Biochemist: This site on a DUF551 domain-containing protein from Enterobacterales mixes acidic and basic side chains with exposed aromatic and aliphatic ones. How can an antibody cover the greasy parts while accommodating the charges? Here are the sequences.

Target: MQGTNWVKVSERLPENGEQVLVVDIDGFIYLATHEYCSFQIITKEDGELIETVARFVTHWMPLPPIPEGE

Starting antibody Fv, VH and VL: VH: EVQLVQSGAEVKKPGESLKISCKGSGYTSTNYYIGWVRQMPGKGLEWMGYIIPGRSHTRYSEKFKVQVTISADKSISTAYLQWSSLKASDTAMYYCARRPRLETSPGSGFVWGQGTLVTVSS VL: DIVMTQTPLSLSVTPGQPASISCRSSQSLLEYNGKNQLHWYLQKPGQSPQLLIYEASNRASGVPDRFSGSGSGTDFTLKISRVEAEDVGVYYCMQDLTGLVTFGQGTKVEIK

Predicted complex (target, then binder):
């Protein structure tokens, strides 16, 4: 557990409306908003931004704090 | 319309190499899984593994890990299944299938190729 | 790997009569989003598999309403309310909960 903030989706989910980082079974990380047990993401398909739902999410974590200064 | 067109049937001898292909059309994204499914004569469907062409990421089912190589050339929307040394037990129908990585329209499932029959005999 | 077990493996049905196929998984297919990642396919003779039911209970586009799916967790059922000649083939349950797909053994449906 040392050095990780990742929470298993099987243990608990973020609050509704919370922005989080998610990681899927293939190790890809997305910025997502959790809504009603779904992780909403924005992706680019055929040149257009679309809202969709990430699949195969295994873990999530709170966003890291914005760096201090500047 | 999304389509997958596979290379033609193959008749090979044990020990020969083989690379079969699965060419996609009707989409431009590389954020799909392209998987391979084996169906031995008279048997059920077996998932072999997949590639995400946009990420050059592969994952194999344990049974097929070391037996085959899955690869892709995203510039021509083509995935490949490859053996370095065929065995008679590799005789089967091989399907490719495209699956969404993200949720899409309701009822969107796999898009299947037509199959490639591989016959390996002496 | 998640093991998928279908029963029966073979089914001979009088036309117009119902058919029922069970599928059991070695672990729960209920994803955190409340959806069961269990799907039913039909492979008609000489054809590629075609999707019938997705997420346990939703009919795919163009699938007749005589097909229905039910169940949750580890136990799932496909029902055909009235079997027709065009329904002949092998039915597979399939899971994709973890991205590595596994299929049931298949249930061959024939008209007697």

Structural biologist: The structures and outcomes I describe all come from computation, and none is a measurement. Numbering runs sequentially along each chain. At the start, VH meets target D24, D26 and F28 and the strands bearing I41 and T52, while VL meets target R55 and a patch around V9 and F39.

Biochemist: What happens with R to Y at position 101 and L to F at position 102, both in VH?

Structural biologist: This variant is predicted to bind more tightly and becomes the running best. In CDR-H3, Y101 replaces a salt bridge to target D24 with hydrogen bonds to D24 and D26, and adds contact with F56. VH F102 keeps leucine's contacts with target I41, T43 and T52 and also reaches Y30. Broader aromatic coverage may help, though neither mutation can be credited alone.

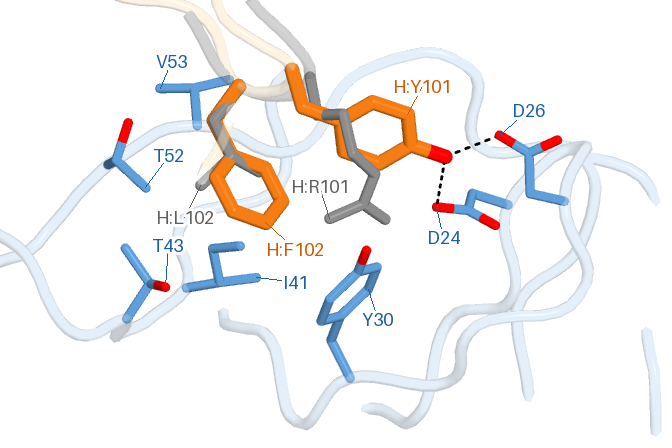
VH R101Y and L102F near target D24, D26, Y30 and I41, with old side chains gray, new ones orange and target residues blue. Each close-up shows one of several predicted models, with close polar atoms joined by dashes; the description keeps to bonds found in a majority of the models.

Biochemist: And Y to M at VH position 101, with E to F at VL position 31?

Structural biologist: Predicted binding is about the same, so the running best stands. Methionine keeps contact with target F28 but loses both hydrogen bonds and F56. VL F31 now lies against target F56, which may compensate.

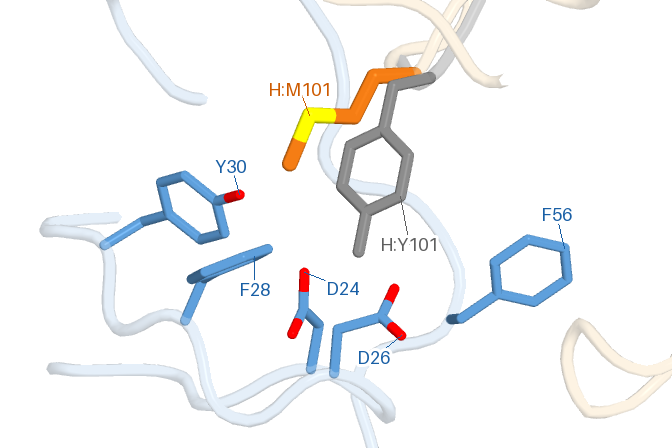
VH Y101M near target D24, D26, F28 and F56.

Biochemist: What about I to D at position 34 and G to D at position 109 in VH, plus L to K at VL position 97?

Structural biologist: The variant is predicted to bind about as tightly, and is set aside. Neither VH position touches the target steadily, and VL 97 only grazes target F56 before and after. Contacts gained and lost elsewhere may cancel out.

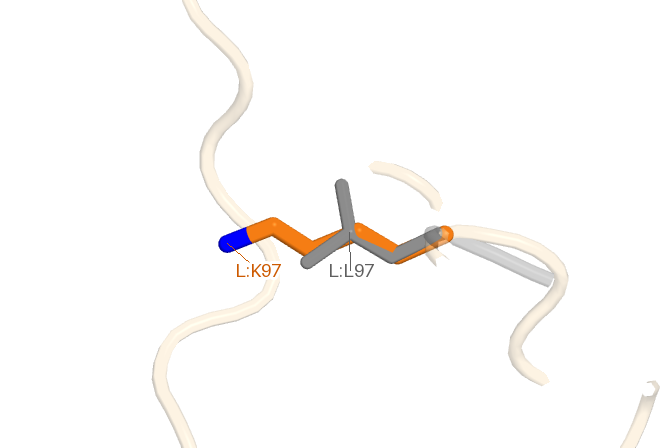
VL L97K, with no target residue close enough to draw.

Biochemist: How does R to I at VH position 55 fare, with L to M at VL position 97?

Structural biologist: It is predicted to bind more weakly. In CDR-H2, isoleucine still touches target F28 but loses arginine's packing and hydrogen bond with Y30. VL 97 remains peripheral, so I suspect VH 55 prefers a long, charged side chain.

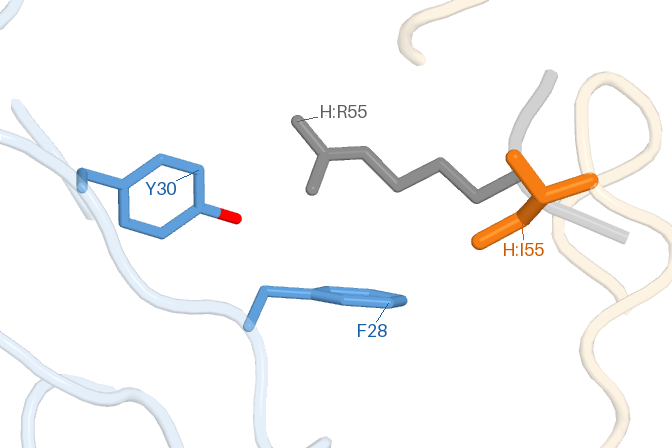
VH R55I beside target F28 and Y30.

Biochemist: Take S to F at VH position 29, with L to K at VL position 97.

Structural biologist: That pair is predicted to bind more weakly. Serine in CDR-H1 hydrogen-bonds to target E45, whereas phenylalanine finds no steady partner. The lysine still just brushes target F56 and is tolerated in the earlier combination, making the bulky ring the likelier cause.

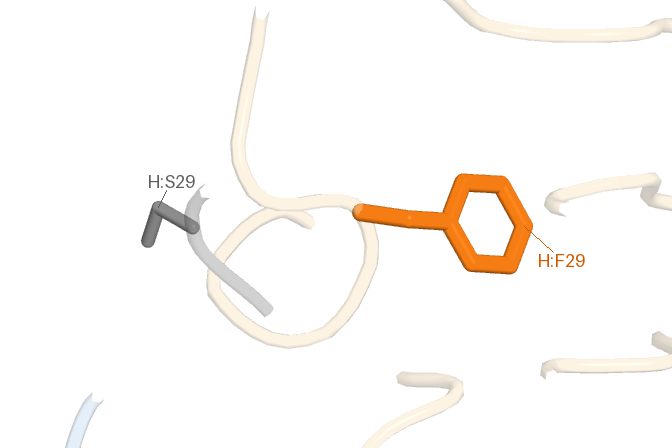
VH S29F, with the old binder laid onto the new pose and no target residue close enough to draw.

Biochemist: In VL, what of Y to R at position 32 and L to F at position 97?

Structural biologist: The prediction is weaker binding. Y32 in CDR-L1 rests on hydrophobic target V9, F39 and V57. Arginine instead hydrogen-bonds to the backbone of V9 and S10 and touches L13 and C37, which may not repay the lost packing. VL F97 hardly reaches the target.

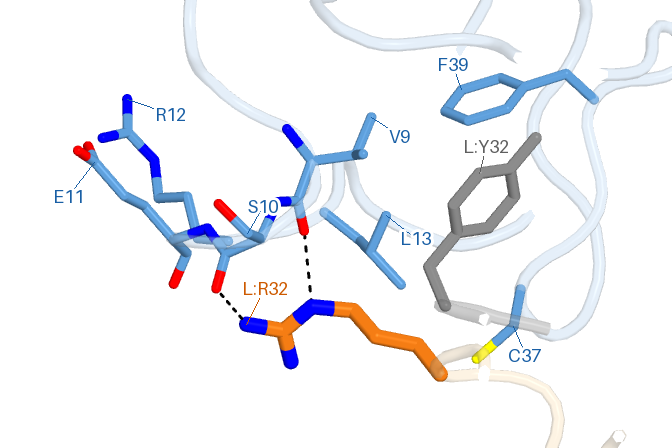
VL Y32R near target V9, S10, L13, C37 and F39.

Biochemist: And E to D at VH position 103, with T to P at VL position 98?

Structural biologist: This variant is predicted to bind more weakly. VH E103 makes backbone hydrogen bonds with target T52 and V53 and lies against V53 and R55. Aspartate has the same charge but nearly disengages, suggesting that length matters. The proline gains packing against target I25 and F56, apparently without making up the difference.

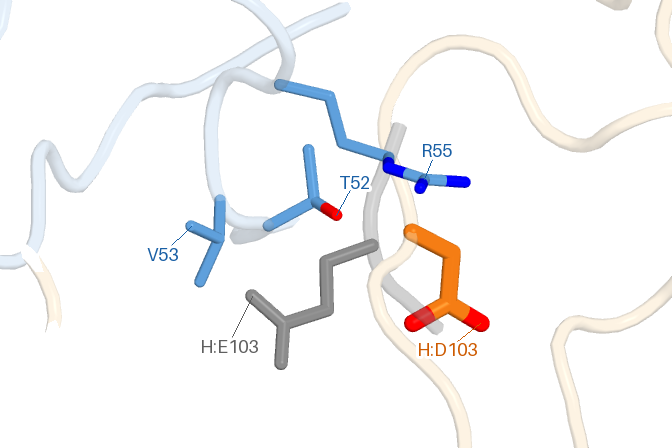
VH E103D beside target T52, V53 and R55.

Biochemist: Suppose VH takes R to S at position 59 and F to H at position 102, and VL takes Y to T at position 32.

Structural biologist: Binding is predicted to weaken. Histidine keeps most of phenylalanine's neighbors, exchanging target T43 for A54, but is more polar. Threonine largely withdraws from the target's V9 patch, and serine loses faint contacts with I25 and D26. Reduced hydrophobic coverage is a plausible cause.

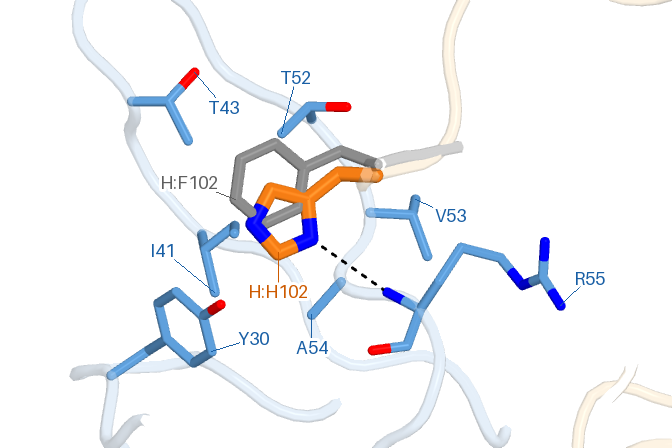
VH F102H among target Y30, I41, T43, T52 and A54.

Biochemist: What about N to S at position 31 and R to K at position 55 in VH, with T to N at VL position 98?

Structural biologist: Predicted binding is essentially unchanged, and the running best stays. Serine trades a hydrogen bond to the target's K44 backbone for one to E45, and VL 98 remains marginal. Lysine loses target Y30 just as isoleucine does, so charge or length at VH 55 may matter more than that contact.

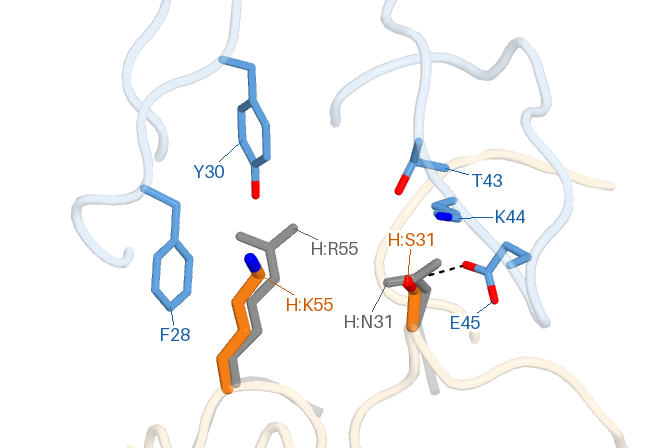
VH R55K and N31S near target F28, Y30, K44 and E45.

Biochemist: And F to V at VH position 102, with Y to V at VL position 32?

Structural biologist: The variant is predicted to bind more weakly. VH V102 retains only target T52, losing Y30, I41 and T43, while VL V32 merely skims its patch. Valine is hydrophobic but probably too short at one or both positions.

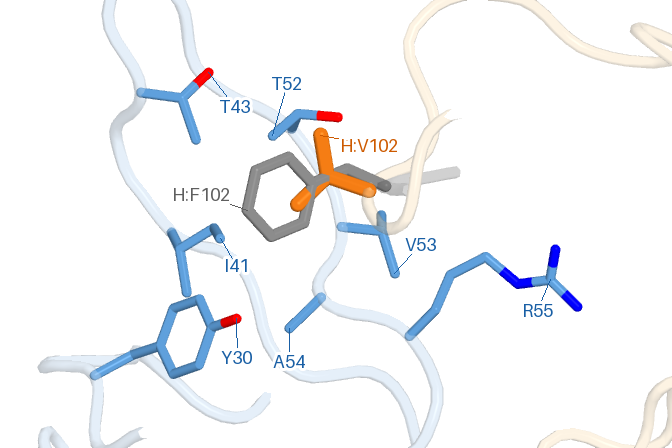
VH F102V near target Y30, I41, T43 and T52.

Biochemist: What follows from D to E at position 96 and G to R at position 99, both in VL?

Structural biologist: The pair is predicted to bind more tightly, and both mutations join the running best. Where glycine in CDR-L3 offers almost nothing, arginine forms a salt bridge with target D26 and lies against F56. VL E96 gives up aspartate's salt bridge with target R55 in this model but also meets F56. Long charged side chains may suit this spot because their methylene groups can cover a ring.

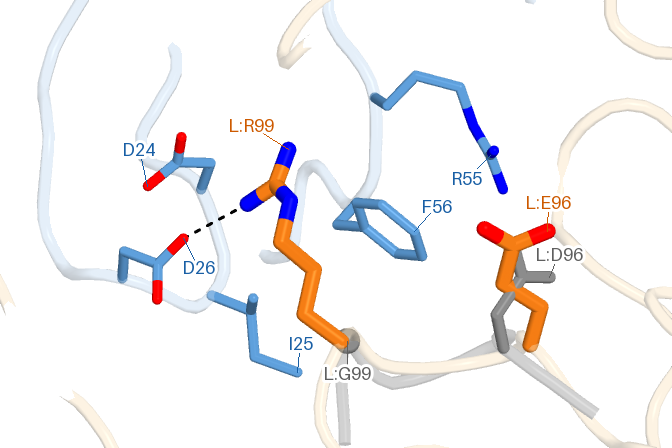
VL D96E and G99R near target D24, D26, R55 and F56.

Biochemist: In VH, how about H to F at position 57, R to G at position 99 and P to D at position 100?

Structural biologist: This variant is predicted to bind more tightly, and all three carry forward. VH F57 still covers target D26 and F28, without histidine's hydrogen bond. Glycine removes a positive charge close to target R55, and VH D100 gains a backbone hydrogen bond to that residue, where proline has no steady contact. Relieved repulsion may contribute, but no mutation is isolated.

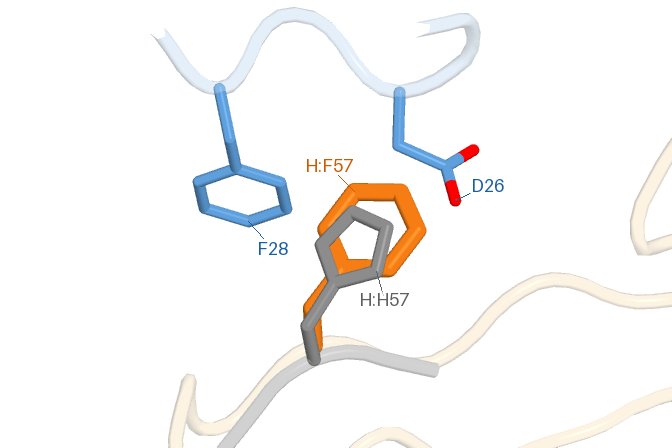
VH H57F beside target D26 and F28.

Biochemist: What of S to D at position 29 and Y to F at position 101 in VH?

Structural biologist: It is predicted to bind about equally well, so neither is kept. In the running best, VH Y101 hydrogen-bonds to target D24 and Y30; phenylalanine loses those bonds but packs against F28 and Y30. Aspartate loses serine's hydrogen bond yet touches target E45 despite their like charges. Neither hydroxyl seems essential here.

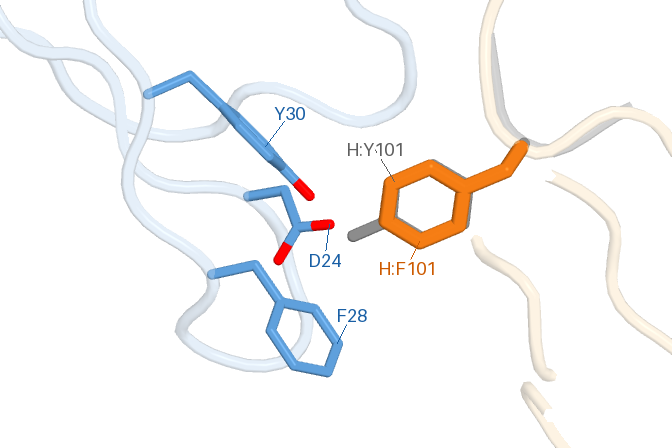
VH Y101F near target D24, F28 and Y30.

Biochemist: And E to Y at position 31 with Y to I at position 32 in VL?

Structural biologist: Predicted binding holds level, leaving the running best in place. Isoleucine keeps target V9, L13 and F39 but loses C37 and V57. VL Y31 turns a glancing contact with target F56 into packing and hydrogen-bonds to the backbone of F56 and V57, possibly offsetting that loss.

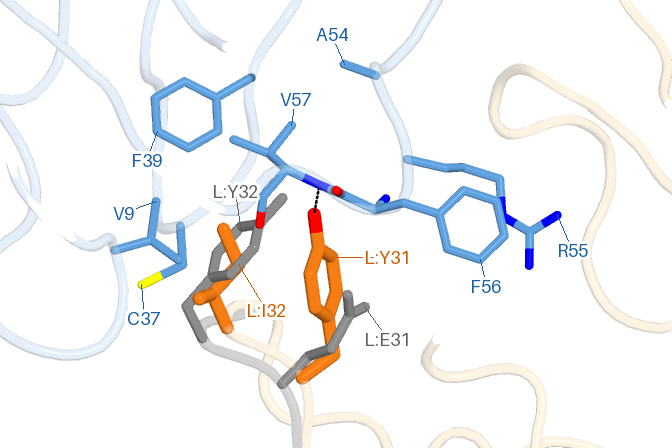
VL E31Y and Y32I near target V9, F39, F56 and V57.

Biochemist: Consider Y to R at position 33 and Y to F at position 101 in VH, with R to I at VL position 99.

Structural biologist: That variant is predicted to bind far more weakly. VH R33 gives up packing against target F56 and puts positive charge near target R55. VL I99 touches target I25 and F56 but loses the salt bridges that arginine now makes to both D24 and D26. VH F101 hardly engages, though its earlier tolerance points toward the two charge changes.

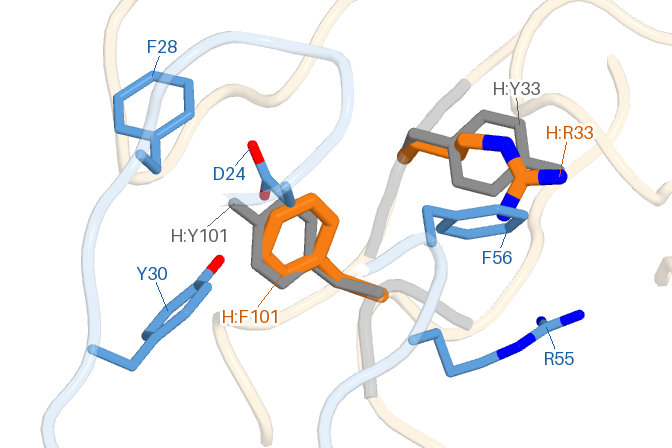
VH Y33R and Y101F near target D24, Y30, R55 and F56.

Biochemist: What about Y to K at VH position 101, with R to S at VL position 99?

Structural biologist: The prediction is weaker binding. Serine keeps contact with target F56 but loses the salt bridges to D24 and D26. Lysine takes over both and touches target F28, while losing tyrosine's contacts with Y30. Pairing those acids is apparently not enough; which position supplies the charge, or keeping the ring, may matter too.

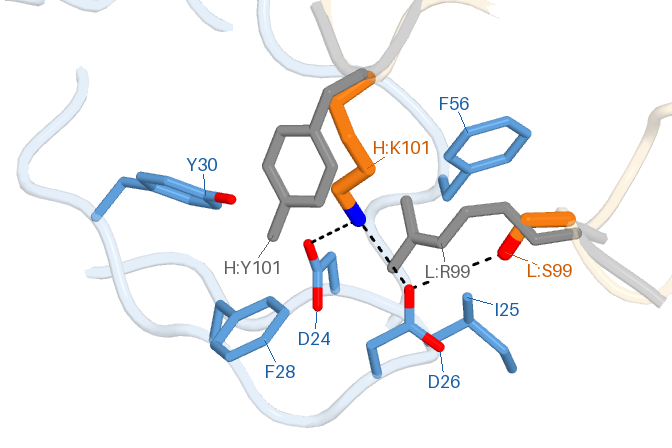
VH Y101K and VL R99S near target D24, D26, Y30 and F56.

Biochemist: And Y to H at VH position 50, with E to A at position 96 and T to S at position 98 in VL?

Structural biologist: This combination is predicted to bind far more weakly. In the running best, VL E96 both covers target F56 and forms a salt bridge with target R55; alanine scarcely reaches either. VH H50 keeps the hydrogen bond to target D26 but loses the packing, while serine still touches I25. VH Y33 and D100 also lose their contacts, so I suspect a wider loosening around target R55 and F56.

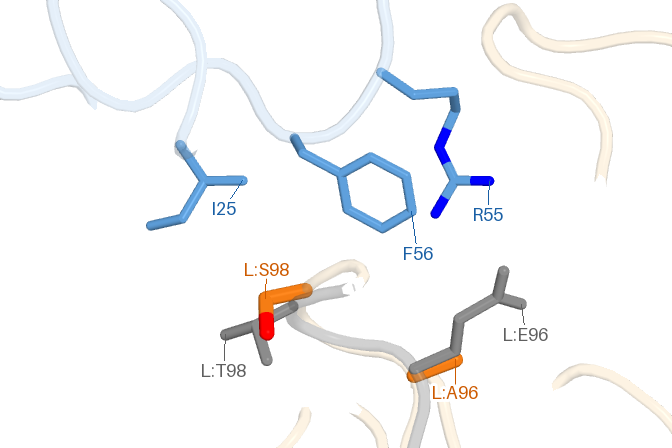
VL E96A and T98S near target I25, R55 and F56.

Biochemist: Which design is best overall?

Structural biologist: The one carrying VH F57, G99, D100, Y101 and F102 with VL E96 and R99. It is predicted to bind far more tightly than the start, and its interface is modelled with confidence.

Its sequence: VH: EVQLVQSGAEVKKPGESLKISCKGSGYTSTNYYIGWVRQMPGKGLEWMGYIIPGRSFTRYSEKFKVQVTISADKSISTAYLQWSSLKASDTAMYYCARGDYFETSPGSGFVWGQGTLVTVSS VL: DIVMTQTPLSLSVTPGQPASISCRSSQSLLEYNGKNQLHWYLQKPGQSPQLLIYEASNRASGVPDRFSGSGSGTDFTLKISRVEAEDVGVYYCMQELTRLVTFGQGTKVEIK

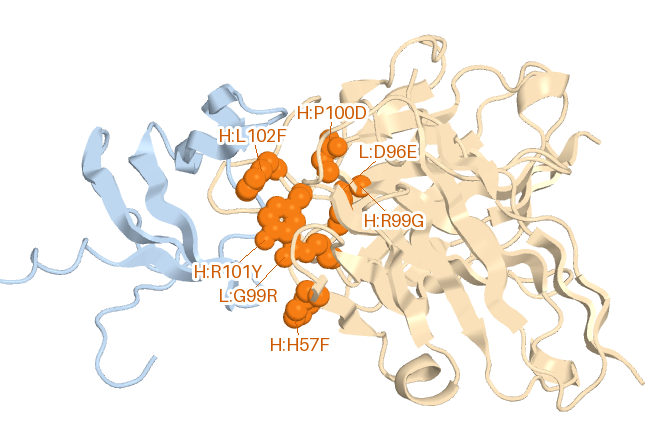
The whole final complex, with the target pale blue, the binder pale orange and side chains that differ from the start as orange spheres.

Biochemist: So what does this target want from a binder?

Structural biologist: The predictions favor matched charges on long side chains: arginine at VL 99 for target D24 and D26, and glutamate at VL 96 for target R55, both also covering F56. They favor aromatic rings at VH 33, 50, 57, 101 and 102, over the target surface formed by F56, D26, F28, Y30 and I41. VL 32 suits a sizeable hydrophobic residue, VH 103 glutamate, and VH 55 arginine or lysine.

They argue against positive charge at VH 33 or 99, close to target R55, against small or strongly polar replacements at VH 102 and VL 32, against a shorter acid at VH 103, and against a bulky ring at VH 29. Because the mutations come in groups, each preference is an inference, but preserving packing and charge pairing together appears more useful than keeping every hydrogen bond.